Student: The target is 4a-hydroxytetrahydrobiopterin dehydratase from Celerinatantimonas.

Target sequence: MAKNEQIKANALDQSQISQLLSHLDHWQLQQVDNASRLVKKYRCTQFADAMLLANQIANMAQLENHHPRLTIQSQWVQVVWWSESCQGLTEMDFIMAARCDELAERNVG

Starting minibinder: GYVAELDKEGRRVTVRPASGGAPLFSVTLDPRNARRNARTLRILAGSPLFEDPEFREEVLRRIREIDPELADRVERKLREAQ

In silico complex, binder last:
Amino acid sequence: MAKNEQIKANALDQSQISQLLSHLDHWQLQQVDNASRLVKKYRCTQFADAMLLANQIANMAQLENHHPRLTIQSQWVQVVWWSESCQGLTEMDFIMAARCDELAERNVG
Amino acid sequence: GYVAELDKEGRRVTVRPASGGAPLFSVTLDPRNARRNARTLRILAGSPLFEDPEFREEVLRRIREIDPELADRVERKLREAQ
């Protein structure tokens, strides 16, 4: 595992979250125990496509040492980002969300 | 303040407190993927970390070594947001 797994960033406040969220496409906020998480569901044609996208996201998460919750179903992948170290959202969560969108765009098939 | 470190291959930028300690974040940039880099930096440019002008210049300087056009674009966006 990468040495950066214990990154200690401060959680963003609601104004900062709103500002950064404007740079993302169709990501939603989910509240869990008064902490915000970023959530998006990607529609896929079939289960194999959903698994491919999920694996690409997993490889990216390992590279960046920042991991999401992934839920894989027959025709969609749900991705959830948050920062456990601060029990909220950091800039890294938004960067990873944007990279998920990039991976999803590449998987047109 | 904060310092930005670029690894030897110019692929990973790590930001940490100048006083030392754990990094605030670490993210890869891909010299062959300007679009990904631009998206990453646009998000960072909107973050509270980049409100510090000395830190902002340090990060832009490091990125200019990898992708000068990207650094110029980000710098323009930051000035427009003033």

Tutor: The structures and binding effects discussed here are all computed predictions, not measurements.

Student: What happens if we mutate the binder's leucine 29 to lysine, isoleucine 43 to threonine and serine 47 to leucine?

Tutor: That candidate is expected to reduce affinity sharply, and it has no reliable binding pose. In the starting design, Ile43 in the first helix rests against the target's Phe94 and Ile95. Ser47, in the following loop, hydrogen-bonds to target Glu91, while Leu29 only grazes target Arg99. Threonine offers less hydrophobic surface and leucine lacks serine's hydroxyl, but we cannot separate the effects.

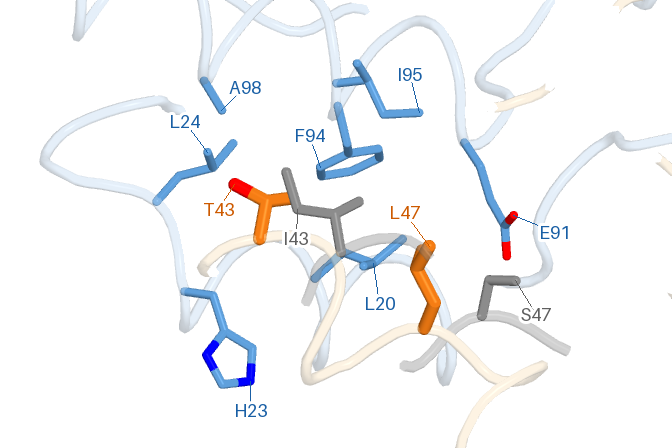
Isoleucine 43 to threonine and serine 47 to leucine near target Glu91, Phe94 and Ile95, with old side chains gray, new ones orange and target residues blue. These views use one predicted model apiece and draw its polar contacts as dashes; the description keeps to bonds found in a majority of the models.

Student: What about isoleucine 43 to leucine, leucine 44 to methionine and proline 48 to arginine?

Tutor: This is inferior to the starting design by the score. Leu43 keeps the target's Phe94 and Ile95 and adds His23, but Met44 hardly reaches Ile95, where leucine sat snugly. Arg48 gives up proline's packing against target Leu12 and Gln16 for a salt bridge to Glu91 and a hydrogen bond to the Asn10 backbone. The new polar contacts may not repay the lost packing.

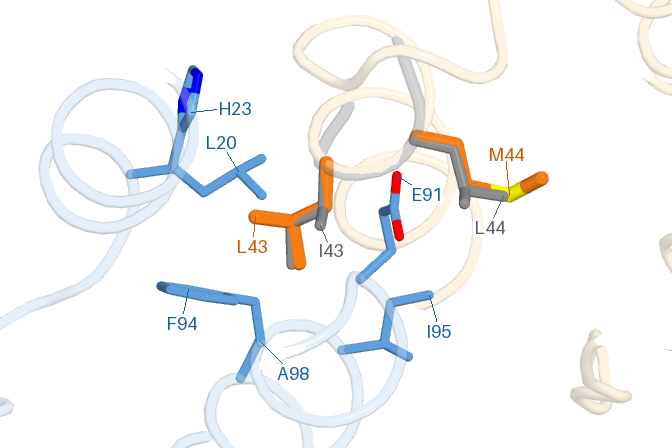
Isoleucine 43 to leucine and leucine 44 to methionine, with target His23, Phe94 and Ile95.

Student: And phenylalanine 25 to tyrosine, valine 27 to alanine and isoleucine 43 to tyrosine?

Tutor: Affinity is expected to fall steeply, with no dependable pose. In the binder's third strand, Phe25 had no stable target contact, but Val27 lay against target Met92. Alanine would shrink that hydrophobic contact, while tyrosine at 43 could crowd target Phe94 and Ile95. Any of the mutations might contribute.

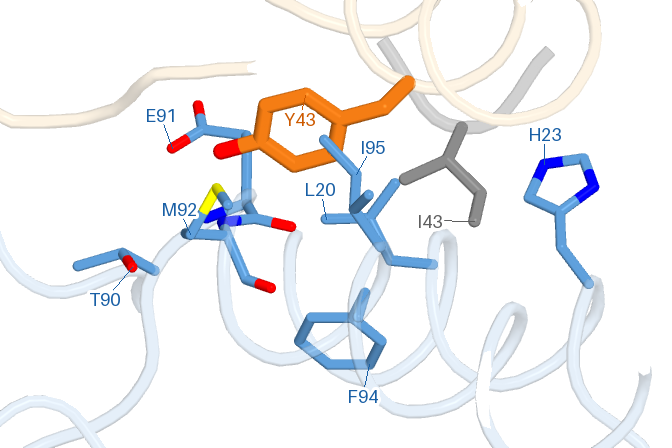
Isoleucine 43 to tyrosine, overlaid on the earlier pose near target Met92, Phe94 and Ile95.

Student: How does arginine 39 to lysine fare alone?

Tutor: It is far inferior by the score, and the binder can no longer be placed with confidence. Arg39, in the first helix, leaned on target Ala98. Lysine keeps the charge, so arginine's reach or its flat guanidinium group may matter, though that modest contact hardly explains such a loss.

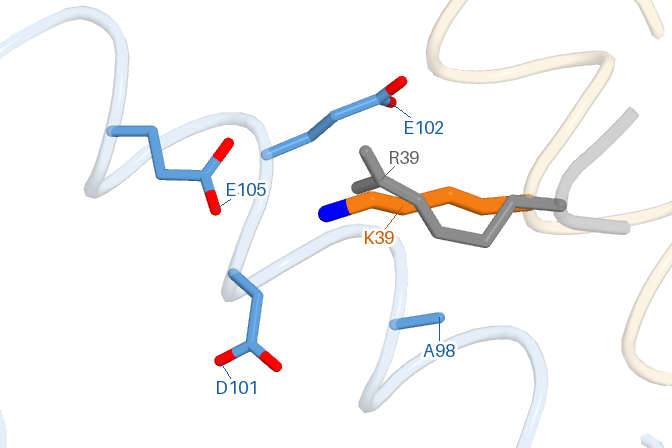
Arginine 39 to lysine, with target Ala98, Asp101 and Glu102.

Student: What does leucine 44 to valine do?

Tutor: A large reduction in affinity is expected, and no convincing pose emerges. Leu44 packed against target Ile95. Valine is also hydrophobic, but it is shorter and less comfortable in a helix, so it may fail to fill the space or to support the binder's own structure.

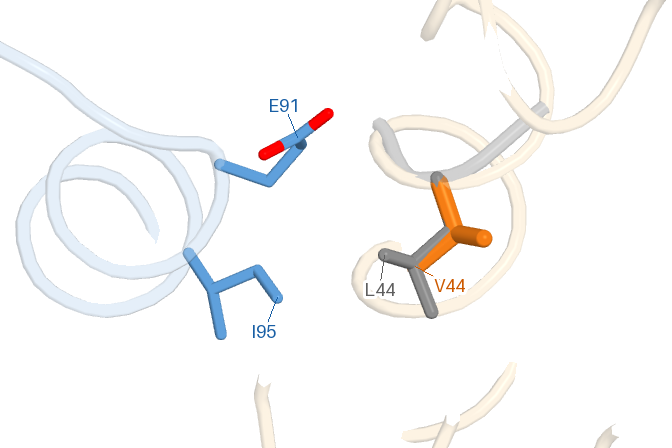
Leucine 44 to valine, with target Glu91 and Ile95.

Student: Suppose we combine leucine 24 to isoleucine, isoleucine 43 to phenylalanine and serine 47 to threonine.

Tutor: By the score, that is much inferior, and its placement is uncertain. The original residues met the target at Ala9, at Phe94 and Ile95, and at Glu91, respectively. Each mutation keeps the general chemistry but changes the shape. Poor fit is plausible, although no single culprit can be identified.

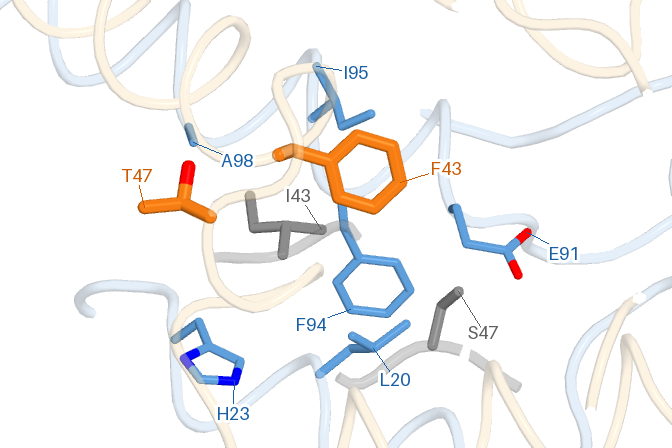
Isoleucine 43 to phenylalanine and serine 47 to threonine, overlaid on the earlier pose near target Glu91, Phe94 and Ile95.

Student: And isoleucine 43 to tryptophan by itself?

Tutor: It is expected to reduce affinity greatly, again without a trustworthy pose. With only one mutation, we can attribute the loss to this position. The space beside target Phe94 and Ile95 takes isoleucine or leucine, but a double ring is probably too bulky. The starting sequence remains the working design.

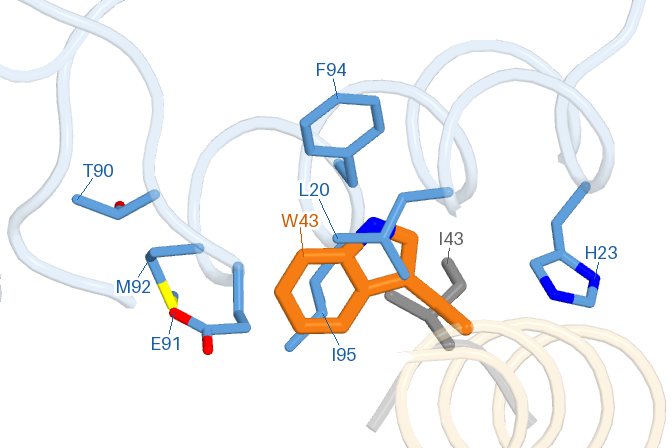
Isoleucine 43 to tryptophan, overlaid on the earlier pose near target His23, Phe94 and Ile95.

Student: What comes of glycine 46 to serine, at the end of the first helix?

Tutor: This is expected to enhance affinity, and it becomes the working design. Glycine offered only a backbone hydrogen bond to target Gln19. Serine keeps that bond, and its side chain both touches and hydrogen-bonds to target His23. A small hydroxyl group seems well suited to that polar ring. Elsewhere, binder Tyr2 gains a hydrogen bond to target Asn10, while binder Thr28 loses one to target Arg99.

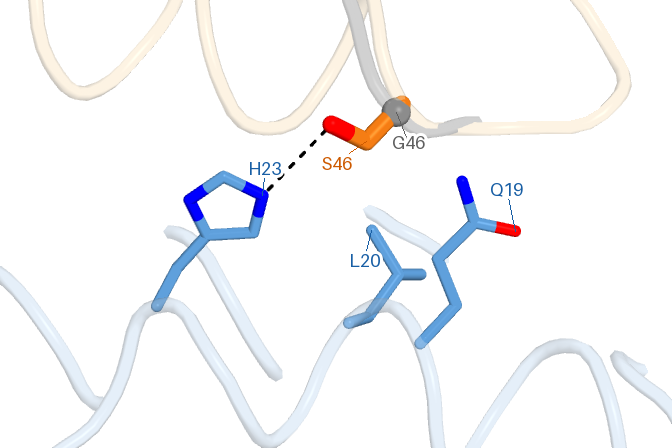
Glycine 46 to serine, with target Gln19, Leu20 and His23.

Student: With Ser46 in place, what about glutamine 82 to leucine?

Tutor: The candidate is inferior to the working design by the score. Neither side chain at the binder's C-terminus makes a lasting target contact. The hydrogen bond from binder Tyr2 to target Asn10 disappears, but the contacts do not show why this mutation would cause that.

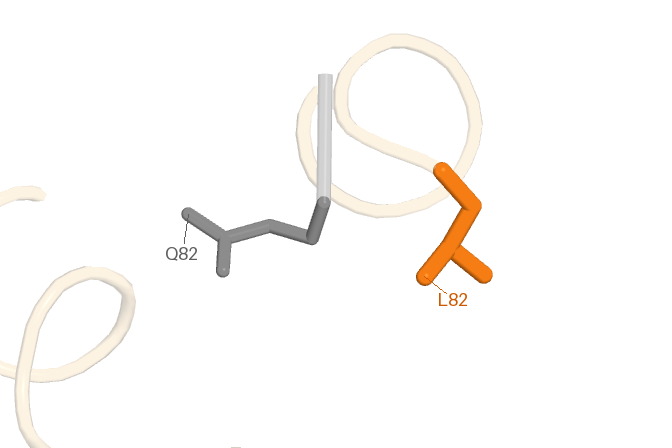
Glutamine 82 to leucine, with the old binder overlaid on the new pose and no target residue close enough to draw.

Student: How about alanine 22 to glutamate?

Tutor: Affinity is expected to be essentially unchanged. This loop position has no persistent target contact with either side chain, so the added charge presumably faces water. The working design keeps alanine.

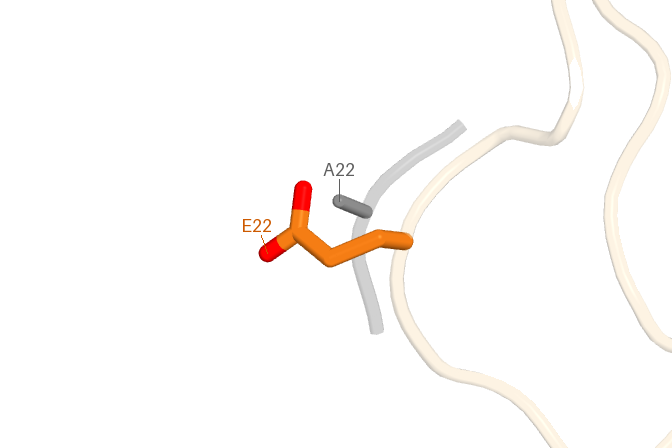
Alanine 22 to glutamate, with no target residue close enough to draw.

Student: What if we take arginine 12 to threonine, arginine 36 to isoleucine and leucine 44 to asparagine together?

Tutor: That is far inferior by the score, with no credible pose. Binder Arg12 formed a salt bridge with target Glu64, Arg36 formed one with target Glu102, and Leu44 packed against target Glu91 and Ile95. The candidate removes both positive charges and makes a hydrophobic contact polar, so several losses could be adding up.

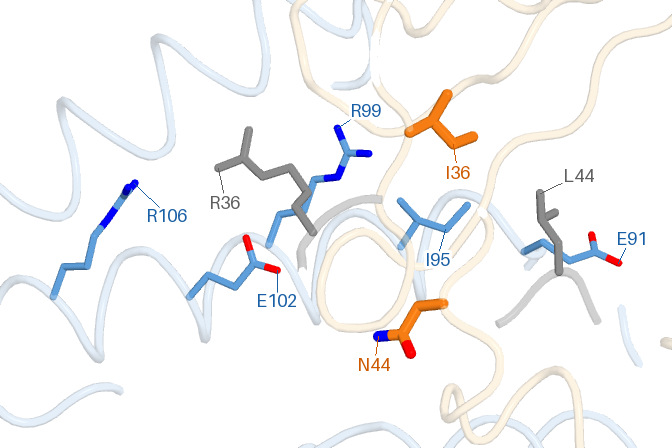
Arginine 36 to isoleucine and leucine 44 to asparagine, overlaid on the earlier pose near target Ile95, Arg99 and Glu102.

Student: And arginine 36 to histidine alone?

Tutor: We expect it to reduce affinity. In the first helix, Arg36 paired with target Glu102, despite lying near the like charges of Arg99 and Arg106. Histidine still packs against Arg99 and Glu102 and hydrogen-bonds to both, and binder Arg39 gains contact with Glu102. But histidine is mostly neutral, and the lost salt bridge seems to outweigh the relief from repulsion.

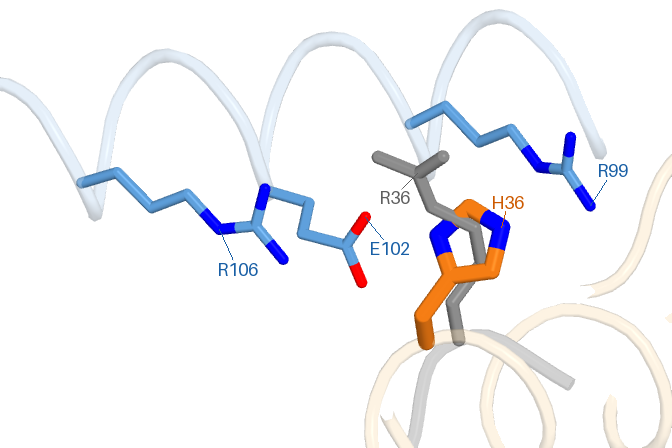
Arginine 36 to histidine, with target Arg99, Glu102 and Arg106.

Student: What is the prediction for arginine 12 to glutamate?

Tutor: It is expected to reduce affinity severely, leaving the pose unresolved. From the binder's second strand, Arg12 hydrogen-bonded to the backbone of target Leu63 as well as pairing with Glu64. Glutamate cannot donate that bond and would probably repel Glu64.

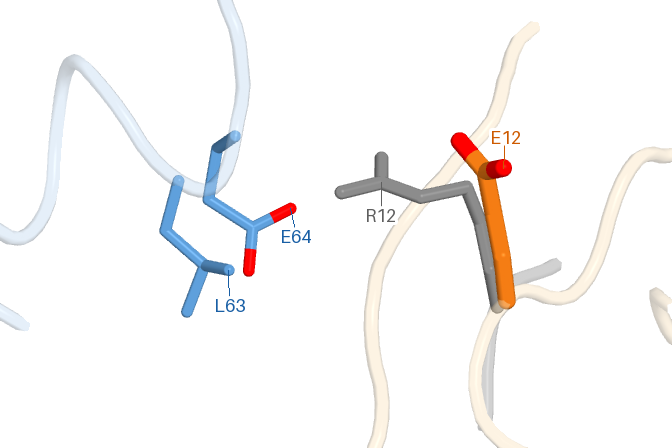
Arginine 12 to glutamate, with target Leu63 and Glu64.

Student: And arginine 12 to tyrosine?

Tutor: That too is much inferior by the score. Tyrosine makes no sustained target contact, and a new contact between binder Val27 and target Ile95 does not compensate. Since an uncharged replacement also fares badly, the site seems to need arginine's attraction to target Glu64 and its bond to Leu63, beyond simply avoiding repulsion.

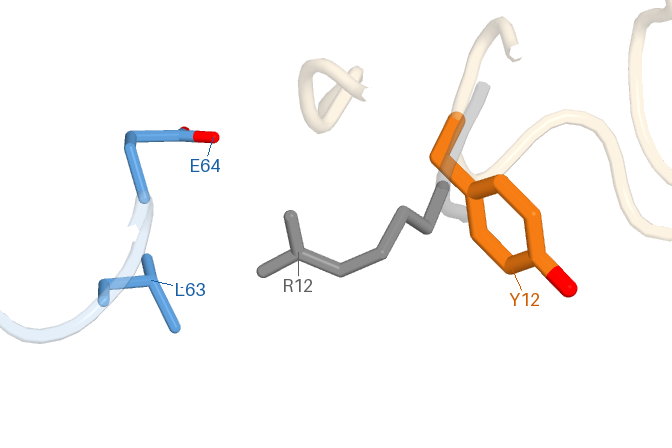
Arginine 12 to tyrosine, with target Leu63 and Glu64.

Student: Where does leucine 44 to alanine leave us?

Tutor: With a large expected drop in affinity and no well-defined pose. A methyl group can hardly replace leucine's packing against target Glu91 and Ile95. Alanine suits helices well, so its result, taken with valine's, points toward lost side-chain bulk and reach as the shared problem.

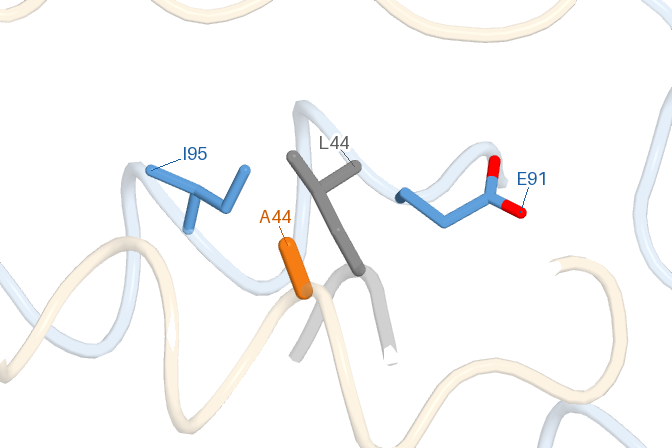
Leucine 44 to alanine, with target Glu91 and Ile95.

Student: What about arginine 62 to alanine, in the binder's second helix?

Tutor: It is superior by the score and joins Ser46 in the working design. Neither residue at 62 holds a target contact, so the effect appears indirect and its cause is unclear. Binder Ala22 now rests on target Lys8, while binder Pro23 packs against Ile7 and forms a backbone-to-backbone hydrogen bond with Lys8. Meanwhile, binder Phe25 leaves target Glu91, and the hydrogen bonds from Tyr2 to target Asn10 and from the Ser46 backbone to target Gln19 are lost.

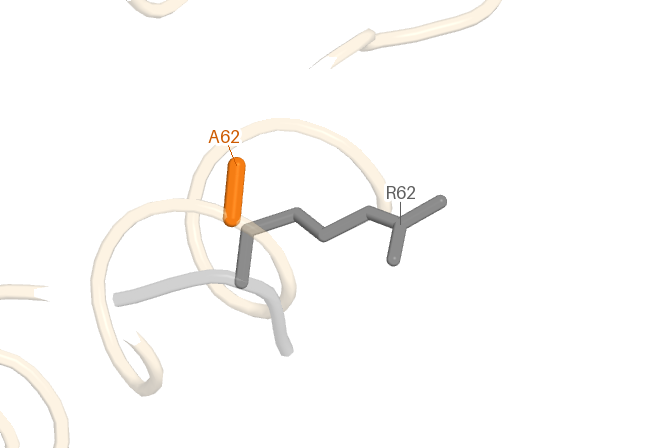
Arginine 62 to alanine, with no target residue close enough to draw.

Student: How does alanine 22 to glutamate do on this background?

Tutor: Here it is expected to reduce affinity. Alanine was touching target Lys8, and glutamate forms no stable contact, despite the opposite charges. Binder Pro23 loses its hold on target Ile7 and Lys8, and binder Arg42 leaves target His23. The mutation may matter now because this loop has become part of the interface.

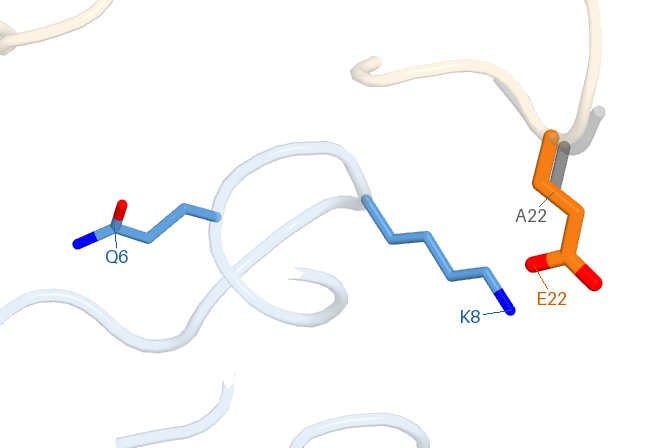
Alanine 22 to glutamate, with target Gln6 and Lys8.

Student: And alanine 22 to glutamate together with leucine 24 to valine and isoleucine 63 to valine?

Tutor: This combination is superior by the score, so all three mutations enter the working design. Glu22 only brushes target Gln6 and Lys8. Val24 skims target Ile7, Lys8 and Ala9, as leucine did, and binder position 63 has no steady target contact before or after. Binder Ser47 also loses its hydrogen bond to target Glu91. These contacts do not explain the gain. Glutamate alone was unfavorable, so one or both valines presumably change its context or outweigh its cost.

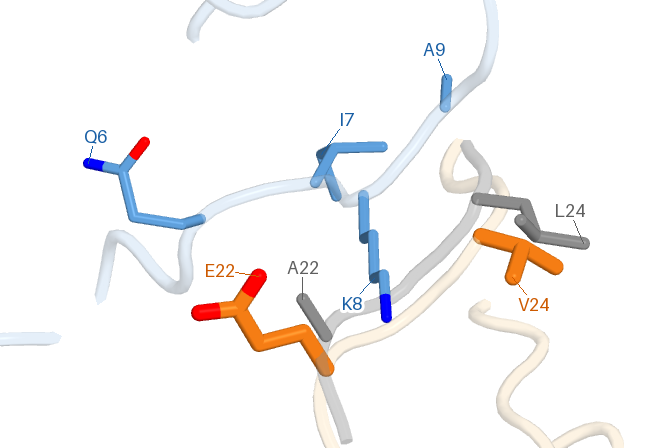
Alanine 22 to glutamate and leucine 24 to valine, with target Gln6, Ile7, Lys8 and Ala9.

Student: What happens with isoleucine 43 to lysine?

Tutor: Affinity is expected to drop heavily, and no reliable pose is found. Ile43 was nestled against target His23, Phe94 and Ile95. Lysine would bring a charge into that largely hydrophobic patch, where shedding its water is likely to be costly. The working design keeps isoleucine.

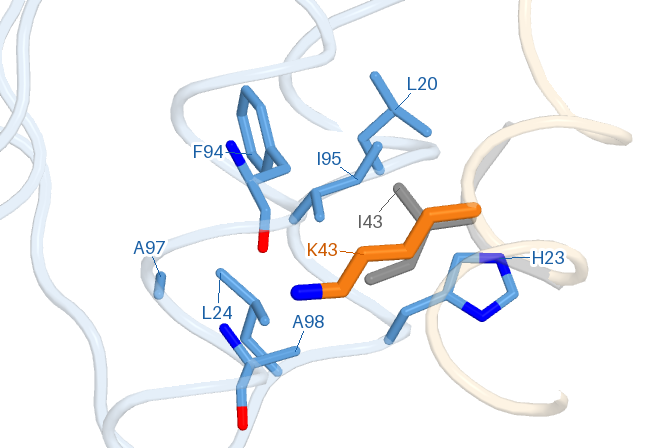
Isoleucine 43 to lysine, overlaid on the earlier pose near target His23, Phe94 and Ile95.

Student: Which design is best overall?

Tutor: The one carrying Glu22, Val24, Ser46, Ala62 and Val63. It is far superior to the start by the score, and its interface is predicted with confidence.

Final sequence: GYVAELDKEGRRVTVRPASGGEPVFSVTLDPRNARRNARTLRILASSPLFEDPEFREEVLRAVREIDPELADRVERKLREAQ

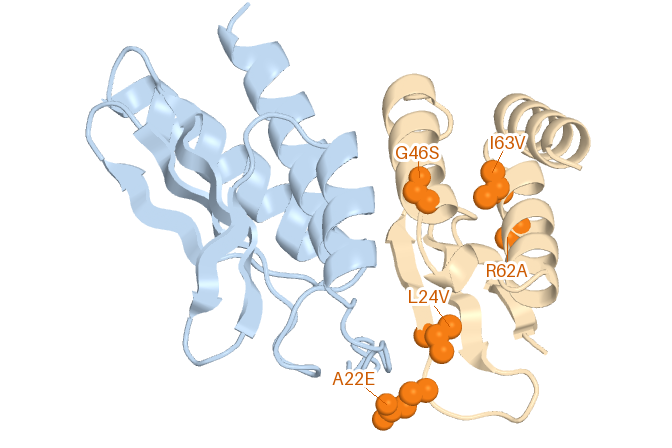
The final complex, with the target pale blue, the binder pale orange and side chains that differ from the start as orange spheres.

Student: So what does this target want from a binder?

Tutor: The predictions favor well-fitted hydrophobic side chains over the target's Met92, Phe94 and Ile95, supplied in the final design by binder Phe25, Val27 and Ile43. Position 43 seems to need a medium-sized aliphatic residue. Leucine is favored at 44, although its direct contact is not evident in the final complex.

Around that patch, they favor binder arginines at 12 for target Leu63 and Glu64, at 36 for Glu102, and at 39 beside Ala98 and the His23 backbone. Serine at 46 supplies a small polar partner for target His23. The final model also retains hydrogen bonds from binder Thr28 to target Glu64 and Arg99, Asn33 to Glu102, and Thr40 to Arg99. Binder Pro23 and Arg16 engage the target's N-terminal stretch, though none of these positions was varied.

The predictions argue against bulky rings or lysine at 43, smaller residues at 44, and replacing the arginines at 12, 36 or 39, even with lysine at 39. Mutations at the rim or away from the interface are best judged in the full sequence, since their predicted effects can depend on what else has changed.